Shaping an antibody against a PH domain-containing protein

How can an antibody grip a surface where greasy side chains lie among charged ones? Covering a hydrophobic group is generally favorable, but taking water away from a carboxylate has a cost. This largely helical, acidic site on a PH domain-containing protein from Nocardiopsaceae presents both.

Target sequence: MTDPDLQLTPEEEDFYAKSSITVVFDIFADTATRIGGKYVHLADHAATEEERRHWKAKIYEVRDQRRAADPDDREALVAHIKRWQAEVARLKDR

Starting antibody Fv: VH: QVQLVQSGAEVKKPGASVKVSCKASGYNFAGDVTHWVRQAPGQGLEWMGYIIPFPDFTKYNEKFRGKATMTSDTSASTAYMELSSLRSDDTAVYYCARNHSDKMDLEYWGQGTTVTVSS VL: DIVMTQSPSTLSASVGDRVTITCKASQDIEKHLAWYQQKPGKAPKLLISDDGKLASGVPSRFSGSGSGTEFTLTISSLQPDDFATYFCQQSLGSFWTFGQGTKLEIK

Predicted structure:
């Protein structure tokens, strides 16, 4: 269940705690773009219509989460970064 | 004492590339944000982007996407900026600067590197 | 892009004068604005941080004020060392822009 590669190190946690909220938001937006791009790739190469629909739903979910995010809520932004980076890692061979 | 020391002036022909270095000392370079700013002769300041060595992240002003490539070497505490396909309007002084702690302004600056592009 | 417009472009003043330089933003930038001083051949120097406070080592005769779209840099009693070019810089979000500069010259 837990993969060490899917969690922030103490050094990464310290960075996100101390860095300007503007830099944190930049990383959040970039991470959203990266996972969104991965989902687009998976949808384009889906073997079935059911699989394609699944990945398309994920694309919209990320878009909606990015649009809904409060750019001043450090804790929420970092939580999205952490979750999306773990998802990118989980999907890297696909 | 925080210090940023840049590489020396460069004279290049159109079409060439150049790599400017910015050596940092007196702080934790790896976990800090380094910006690049240019100033064409007689002109104001233009923000080019920033790099964070750790966690490895780079943000570009879209105007310079494809023109500038920012990299770093944490073992040497050095940031680099490479300019490709140089044109005469790339002639400028290029500065590196350290982000001011948890703010969005530039507290410490390198001395600047003059890049001159002439045919 | 957020356009920063400084006024005046050039200002002539005497030692001891009170000097005010204005920076206008094309949209509301809250308080996210910094001020820099630059002398010929030198890198810019931070004067007023993006939280409106004086940067370390900057004399108290410098002050910044404003919010929203209009900001001012004030020098309460001009000294010989203050003849330079001044830039404002907005930092709302991640795409930074500078004003075109105000050159402060001795009269």
């Amino acid at each position: 269940m837990t993969d060490p590669d899917l969690q922030l190190t103490p050094e990464e946690e310290d960075f996100y705690a101390k860095s300007s909220i503007t830099v944190v938001f930049d990383i959040f937006a970039d991470t959203a773009t990266r996972i969104g791009g991965k989902y687009v790739h998976l949808a384009d190469h889906a073997a079935t219509e059911e699989e394609r629909r699944h990945w398309k739903a994920k694309i919209y979910e990320v878009r909606d989460q990015r649009r809904a995010a409060d750019p001043d809520d450090r804790e929420a932004l970092v939580a999205h970064i952490k979750r999306w980076q773990a998802e990118v890692a989980r999907l890297k061979d696909r | 004492q925080v210090q940023l020391v840049q590489s020396g002036a460069e004279v290049k022909k159109p079409g060439a590339s150049v790599k400017v270095s910015c050596k940092a000392s007196g702080y934790n370079f790896a976990g800090d944000v380094t910006h690049w700013v240019r100033q064409a002769p007689g002109q104001g300041l233009e923000w080019m982007g920033y790099i964070i060595p750790f966690p490895d992240f780079t943000k570009y002003n879209e105007k310079f996407r494809g023109k500038a490539t920012m990299t770093s070497d944490t073992s040497a505490s050095t940031a680099y900026m490479e300019l490709s396909s140089l044109r005469s309007d790339d002639t400028a002084v290029y500065y590196c600067a350290r982000n001011h702690s948890d703010k969005m302004d530039l507290e410490y600056w390198g001395q600047g590197t003059t890049v001159t592009v002439s045919s | 892009d957020i356009v920063m417009t400084q006024s005046p472009s050039t200002l002539s003043a005497s030692v001891g004068d009170r000097v005010t330089i204005t920076c206008k933003a094309s949209q509301d930038i809250e308080k996210h604005l910094a001020w820099y001083q630059q002398k010929p051949g030198k890198a810019p120097k931070l004067l007023i941080s993006d939280d409106g406070k004086l940067a370390s080592g900057v004399p108290s005769r410098f002050s910044g004020s404003g919010s929203g779209t209009e900001f001012t840099l004030t020098i309460s009693s001009l000294q010989p060392d203050d003849f330079a070019t001044y830039f404002c810089q907005q930092s709302l979000g991640s795409f930074w822009t500078f004003g075109q500069g105000t050159k402060l010259e001795i009269k």

Numbering is sequential along each chain and follows no antibody scheme. All structures and outcomes here are computed predictions, so real binding may differ. Each variant is made from the template, meaning the best design so far.

Problem: What follows from heavy-chain Y to H at position 50 and D to E at position 102?

Solution: Predicted affinity decreases sharply, and the starting design remains the template. Heavy-chain Y50 in CDR-H2 hydrogen-bonds to target D26, while D102 in CDR-H3 only grazes target K18 and S20. The variant cannot be placed reliably. The shorter histidine may fail to reach D26, but neither mutation is tested alone.

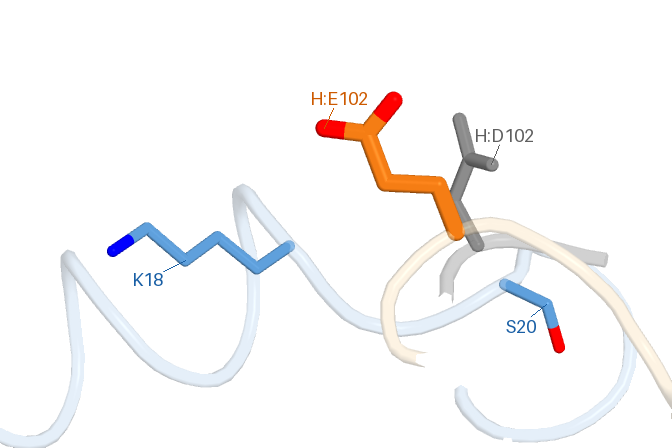
Heavy-chain D to E at position 102, with the old side chain gray, the new one orange, and target K18 and S20 blue. Each close-up shows one of several predicted models, with close polar atoms joined by dashes; the description keeps to bonds found in a majority of the models.

Problem: How do heavy-chain F to L at position 54 and P to L at position 55 fare?

Solution: Predicted binding is improved, and this variant becomes the template. In CDR-H2, L54 keeps the phenylalanine's contacts with target E11 and E12 and adds F15. Heavy-chain L55 extends proline's contact with target F15 to E12 and Y16, and heavy-chain Y50 now meets target V23. The flexible leucines probably fit around the aromatic patch more closely.

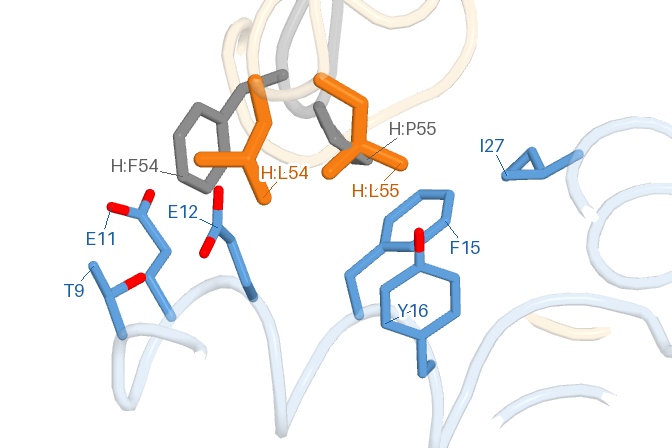
Heavy-chain F to L at position 54 and P to L at position 55, with target E11, E12, F15 and Y16.

Problem: What about heavy-chain G to F at position 31, L to W at position 55 and D to E at position 102?

Solution: The variant scores far below the template and is dropped. It has no dependable modelled pose. Heavy-chain G31 and L55 both border target F15, so large rings there may crowd it, although the glutamate could also contribute.

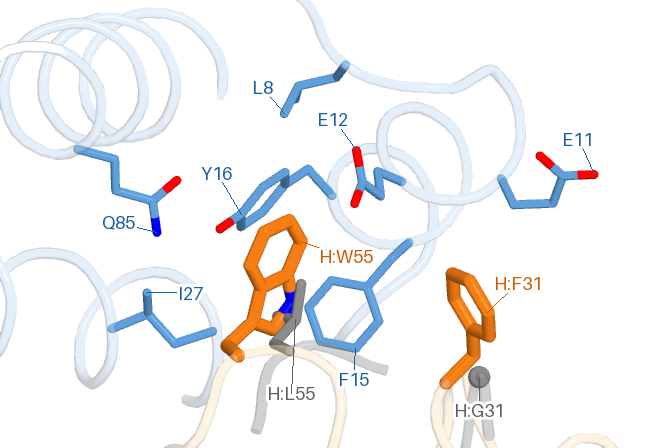
Heavy-chain L to W at position 55 and G to F at position 31, with target E12, F15 and Y16.

Problem: What comes of heavy-chain V to I at position 33, K to H at position 59 and M to H at position 104?

Solution: Predicted binding is essentially unchanged, so the template stays. Heavy-chain H59 still touches target D26 but lacks lysine's salt bridge, and H104 loses methionine's packing against target S20 and V23. Meanwhile heavy-chain I33 takes over from Y50 against target V23, and heavy-chain S101 gains contacts, including a backbone hydrogen bond to target S20. Gains and losses may cancel.

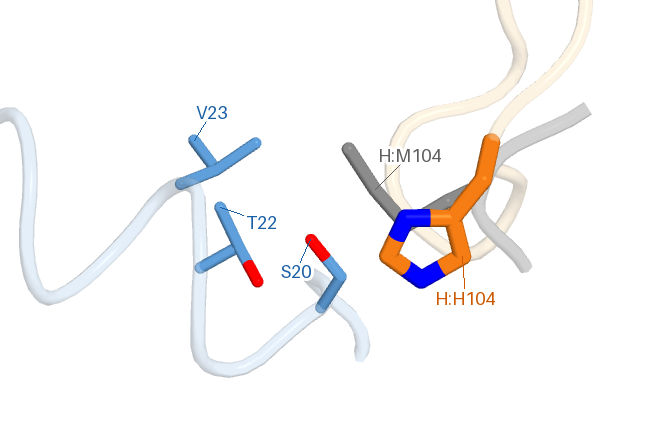
Heavy-chain M to H at position 104, with target S20, T22 and V23.

Problem: What happens with heavy-chain A to K at position 30, N to Q at position 99 and S to L at position 101?

Solution: Predicted affinity increases, and all three mutations are kept. The old residues make little or no contact. Now K30 in CDR-H1 forms a salt bridge with target E11, while in CDR-H3, L101 rests against target K18 and Q99 brushes target S20 and V23. Charge pairing and packing along lysine's hydrocarbon stem are both plausible contributors.

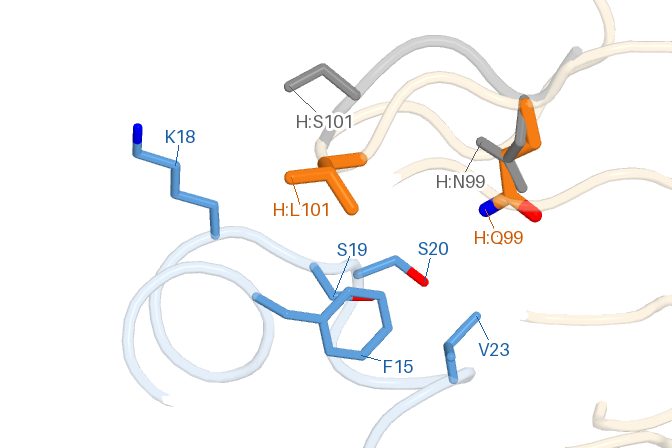
Heavy-chain S to L at position 101 and N to Q at position 99, with target K18, S20 and V23.

Problem: And heavy-chain G to K at position 31, V to I at position 33 and M to L at position 104?

Solution: The set is predicted to be tolerated, without gain, and is not kept. Heavy-chain K31 adds a salt bridge to target D14, I33 reaches target V23, and L104 matches methionine's contact with target S20. An exposed ion pair may only repay the cost of displacing water.

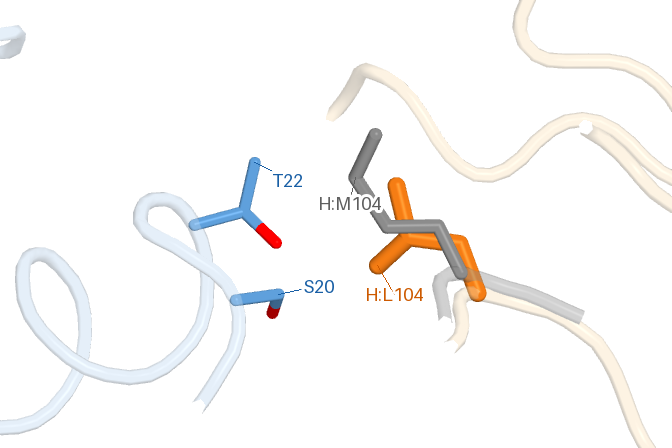
Heavy-chain M to L at position 104, with target S20 and T22.

Problem: How do light-chain G to S at position 52, G to S at position 93 and W to A at position 96 fare?

Solution: This variant scores above the template and replaces it. None of the old residues touches the target steadily, and of the new ones only S93 grazes target T22. Nearby, light-chain L92 gains a backbone hydrogen bond to target T22 and light-chain S94 regains its starting bond to target D26, while heavy-chain M104 loses its packing against target S20. The benefit seems indirect, perhaps from a reshaped CDR-L3.

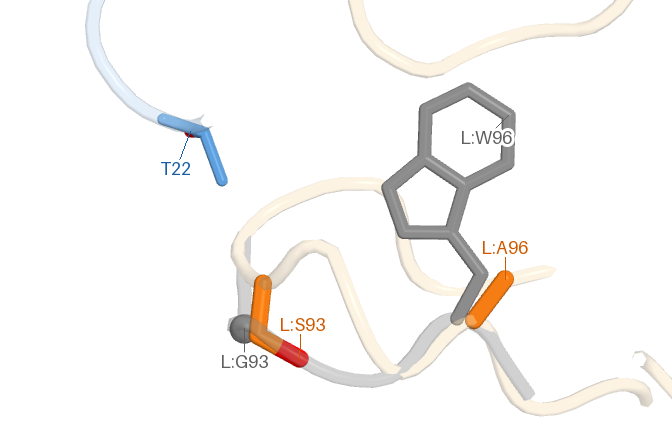
Light-chain G to S at position 93 and W to A at position 96, with target T22.

Problem: What if heavy-chain V to I at position 33 and M to L at position 104 accompany light-chain S to T at position 91?

Solution: Predicted affinity holds about level, and the template stays. Heavy-chain I33 packs against target F15 and V23, while L104 keeps methionine's contact with target T22 but not V23. Light-chain T91 makes no steady contact, and light-chain L92 loses its bond to target T22. The exchange appears even.

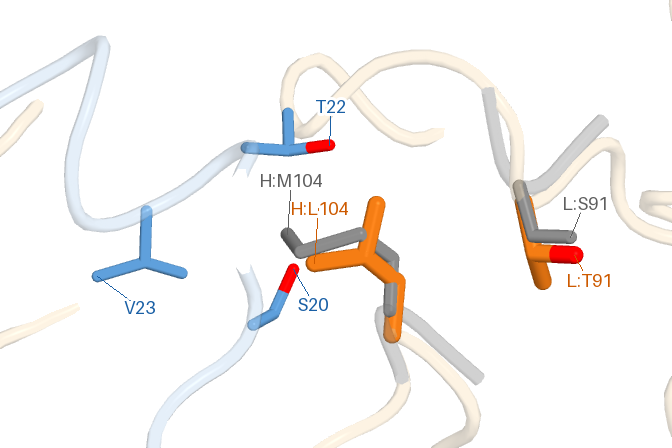
Heavy-chain M to L at position 104 and light-chain S to T at position 91, with target T22 and V23.

Problem: What do heavy-chain V to I at position 33 and D to S at position 102 do?

Solution: Predicted binding is about unchanged, and neither is kept. Isoleucine again adds packing against target F15 and V23. Serine skims target K18, S19 and S20 just as aspartate does, suggesting that this charge is dispensable.

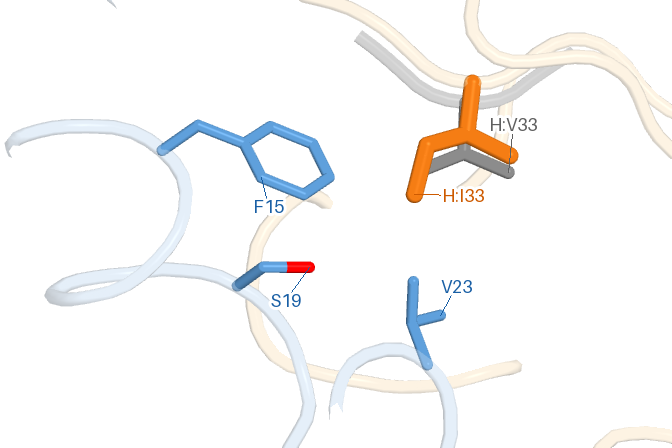
Heavy-chain V to I at position 33, with target F15, S19 and V23.

Problem: What about heavy-chain Q to S at position 99 and L to I at position 101?

Solution: The pair is predicted to be severely damaging and is discarded. Serine loses glutamine's light touch on target S20 and V23. Isoleucine retains the packing against target K18 and the backbone bond to S20, and adds S19. These contacts do not explain so large a decline.

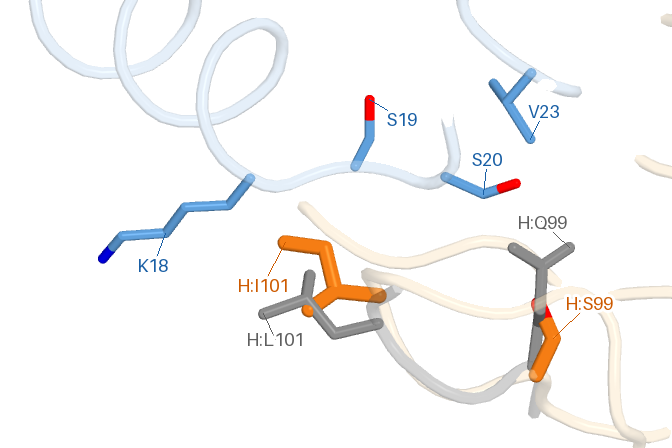
Heavy-chain L to I at position 101 and Q to S at position 99, with target K18, S19, S20 and V23.

Problem: What follows from heavy-chain I to F at position 52, Q to I at position 99 and L to H at position 101?

Solution: Predicted binding is greatly reduced, so the template stands. Heavy-chain F52 keeps target F15 and adds I27, but CDR-H3 disengages: I99 and H101 have no steady contact, and M104 loses its packing against target T22 and V23. The light-chain L92 bond also goes. These losses apparently outweigh the ring's extra reach.

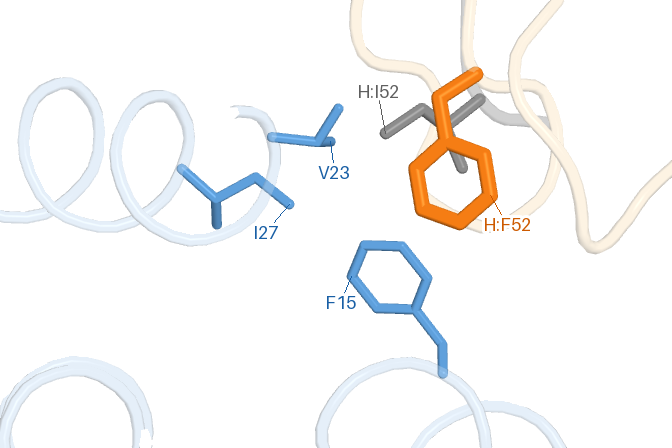
Heavy-chain I to F at position 52, with target F15, V23 and I27.

Problem: How do heavy-chain G to F at position 31, Y to H at position 50 and L to S at position 101 fare?

Solution: They score far below the template and are dropped. No trustworthy pose emerges. The variant replaces both the tyrosine that meets target V23 and D26 and the leucine against target K18, so it may weaken two footholds while adding bulk near target F15.

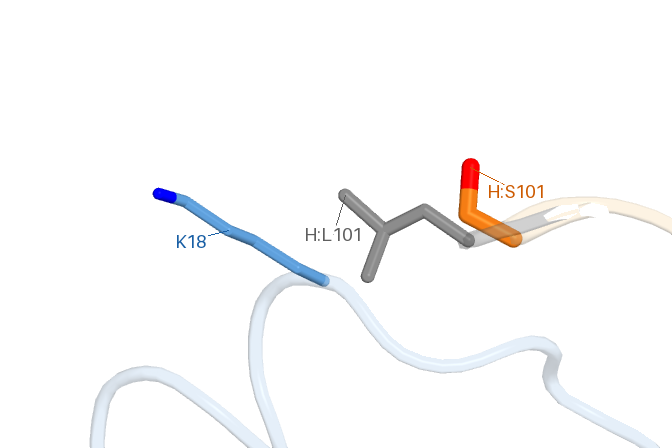
Heavy-chain L to S at position 101, with target K18.

Problem: What if heavy-chain F to M at position 57 and Q to L at position 99 join light-chain L to D at position 92?

Solution: Predicted affinity decreases, and the template stays. The antibody adopts a different pose. Heavy-chain F57 lies across target D26, I27 and D30, whereas M57 only grazes target G37 and V40, and heavy-chain L99 has no steady partner. Light-chain D92 trades the bond to target T22 for salt bridges with target R52 and K56, which seem not to compensate for the original fit.

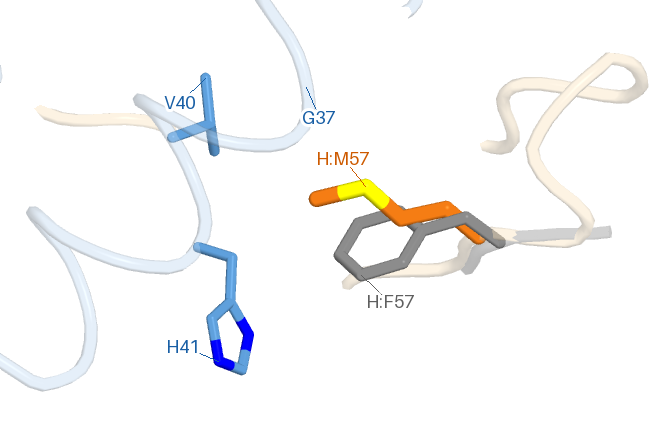
Heavy-chain F to M at position 57, with target G37, V40 and H41 and the old binder laid onto the new pose.

Problem: What comes of heavy-chain L to I at both positions 54 and 101?

Solution: Predicted binding is reduced, and both leucines stay. Heavy-chain I54 holds target E11 and E12 but loses F15. Heavy-chain I101 merely brushes target K18 and lacks the backbone bond to S20. Branching near the backbone may fit less well, though I101 keeps those contacts when paired with heavy-chain S99.

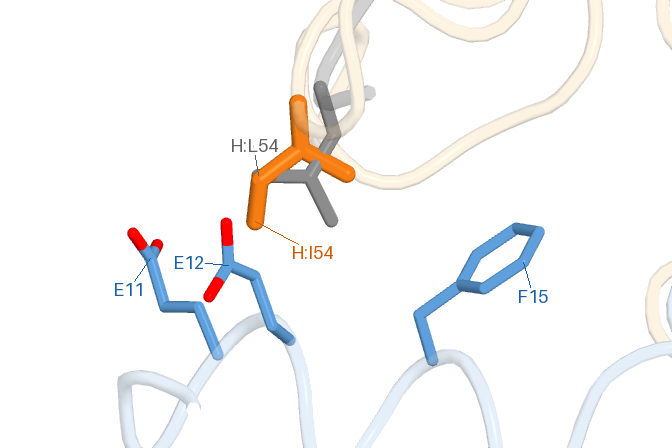
Heavy-chain L to I at position 54, with target E11, E12 and F15.

Problem: And heavy-chain K to E at position 59 and M to S at position 104, with light-chain S to Y at position 94?

Solution: Predicted affinity decreases steeply, and nothing is kept. The pose is too uncertain to read. In the template, heavy-chain K59 and light-chain S94 both engage target D26, so glutamate might repel it and tyrosine crowd it. Serine would also offer target T22 and V23 less surface than methionine.

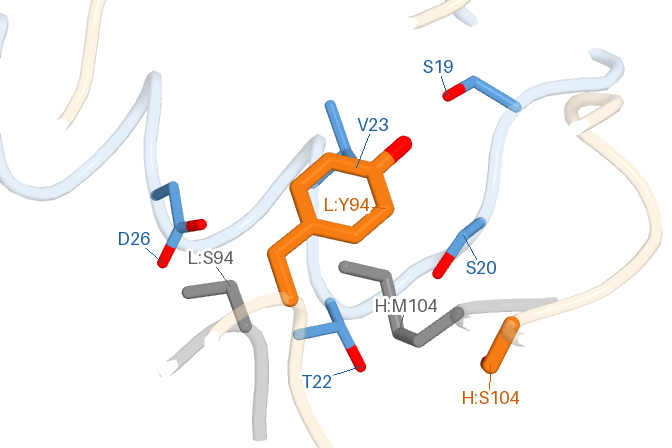
Light-chain S to Y at position 94 and heavy-chain M to S at position 104, laid onto the earlier pose, with target T22, V23 and D26.

Problem: What happens with heavy-chain Y to V at position 50, F to L at position 57 and D to A at position 102?

Solution: The set is predicted to be highly damaging and is rejected. Valine loses tyrosine's contacts with target V23 and D26, leucine retains only target I27, and alanine stays peripheral. Heavy-chain K59 also loses its salt bridge. New packing elsewhere on target F15 and I27 apparently cannot replace the lost partners of D26.

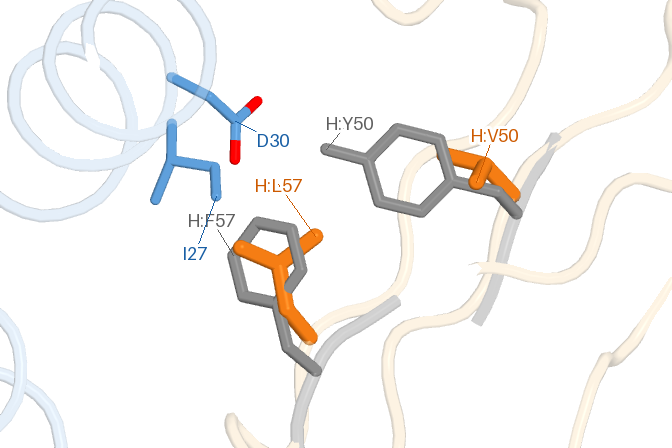
Heavy-chain F to L at position 57 and Y to V at position 50, with target I27 and D30 and the old binder laid onto the new pose.

Problem: What about heavy-chain I to L at position 52 and L to I at position 54, with light-chain L to G at position 92?

Solution: The variant scores far below the template and is set aside. Heavy-chain L52 still meets target F15, but I54 again misses it. Light-chain G92 loses the backbone bond to target T22, and CDR-H3 loses packing against target K18 and V23. Glycine's flexibility may unsettle neighboring loops.

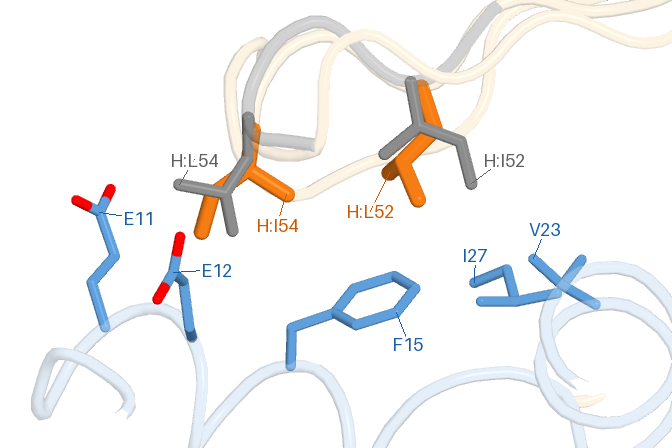
Heavy-chain L to I at position 54 and I to L at position 52, with target E11, E12 and F15.

Problem: What do heavy-chain L to Y at position 54 and L to R at position 55 do?

Solution: Predicted binding is strongly reduced, and the template stands. Tyrosine loses target E11, while arginine leaves target F15 and only skims E12 and Y16. Heavy-chain Y50 and L101 lose their packing too. Despite the nearby acids, arginine seems poorly suited to this aromatic patch.

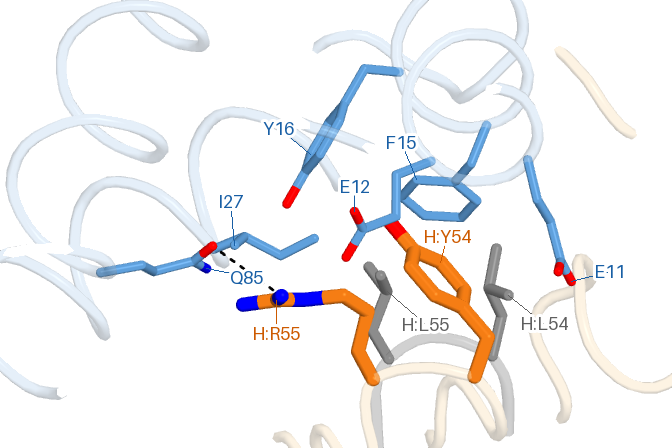
Heavy-chain L to R at position 55 and L to Y at position 54, with target E11, E12, F15 and Y16.

The best design carries heavy-chain K30, L54, L55, Q99 and L101 with light-chain S52, S93 and A96. It scores far above the start, and its interface is confidently predicted.

Final sequence: VH: QVQLVQSGAEVKKPGASVKVSCKASGYNFKGDVTHWVRQAPGQGLEWMGYIIPLLDFTKYNEKFRGKATMTSDTSASTAYMELSSLRSDDTAVYYCARQHLDKMDLEYWGQGTTVTVSS VL: DIVMTQSPSTLSASVGDRVTITCKASQDIEKHLAWYQQKPGKAPKLLISDDSKLASGVPSRFSGSGSGTEFTLTISSLQPDDFATYFCQQSLSSFATFGQGTKLEIK

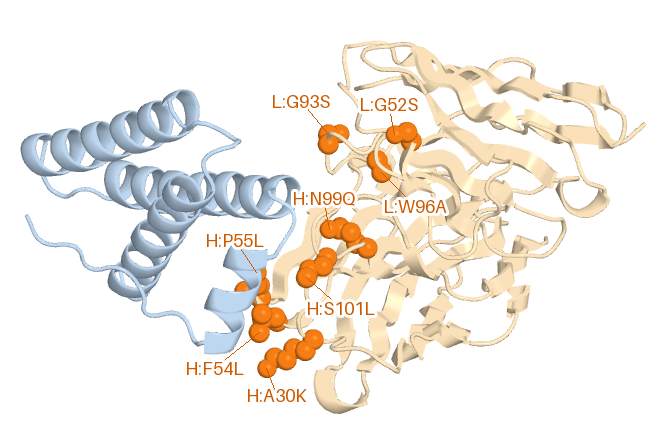
The final complex, with the target pale blue, the binder pale orange and side chains that differ from the start as orange spheres.

What does this target want from a binder? The predictions favor aliphatic cover for target F15 from heavy-chain I52, L54 and L55, with heavy-chain K30 pairing with target E11 alongside. Around target D26, they favor aromatic heavy-chain Y50 and F57, a small hydrogen-bond donor at light-chain 94, and lysine at heavy-chain 59, where histidine is tolerated in one combination. Along target K18 to V23, they favor heavy-chain Q99 and L101, with light-chain L92 offering its backbone to target T22.

Heavy-chain positions 33, 102 and 104 allow some variation. The predictions argue against large rings at heavy-chain 31 or 55, arginine at 55, isoleucine at 54 or 101, and acid at 59, and against replacing Y50 or F57. Because the mutations come in groups, each preference remains an inference.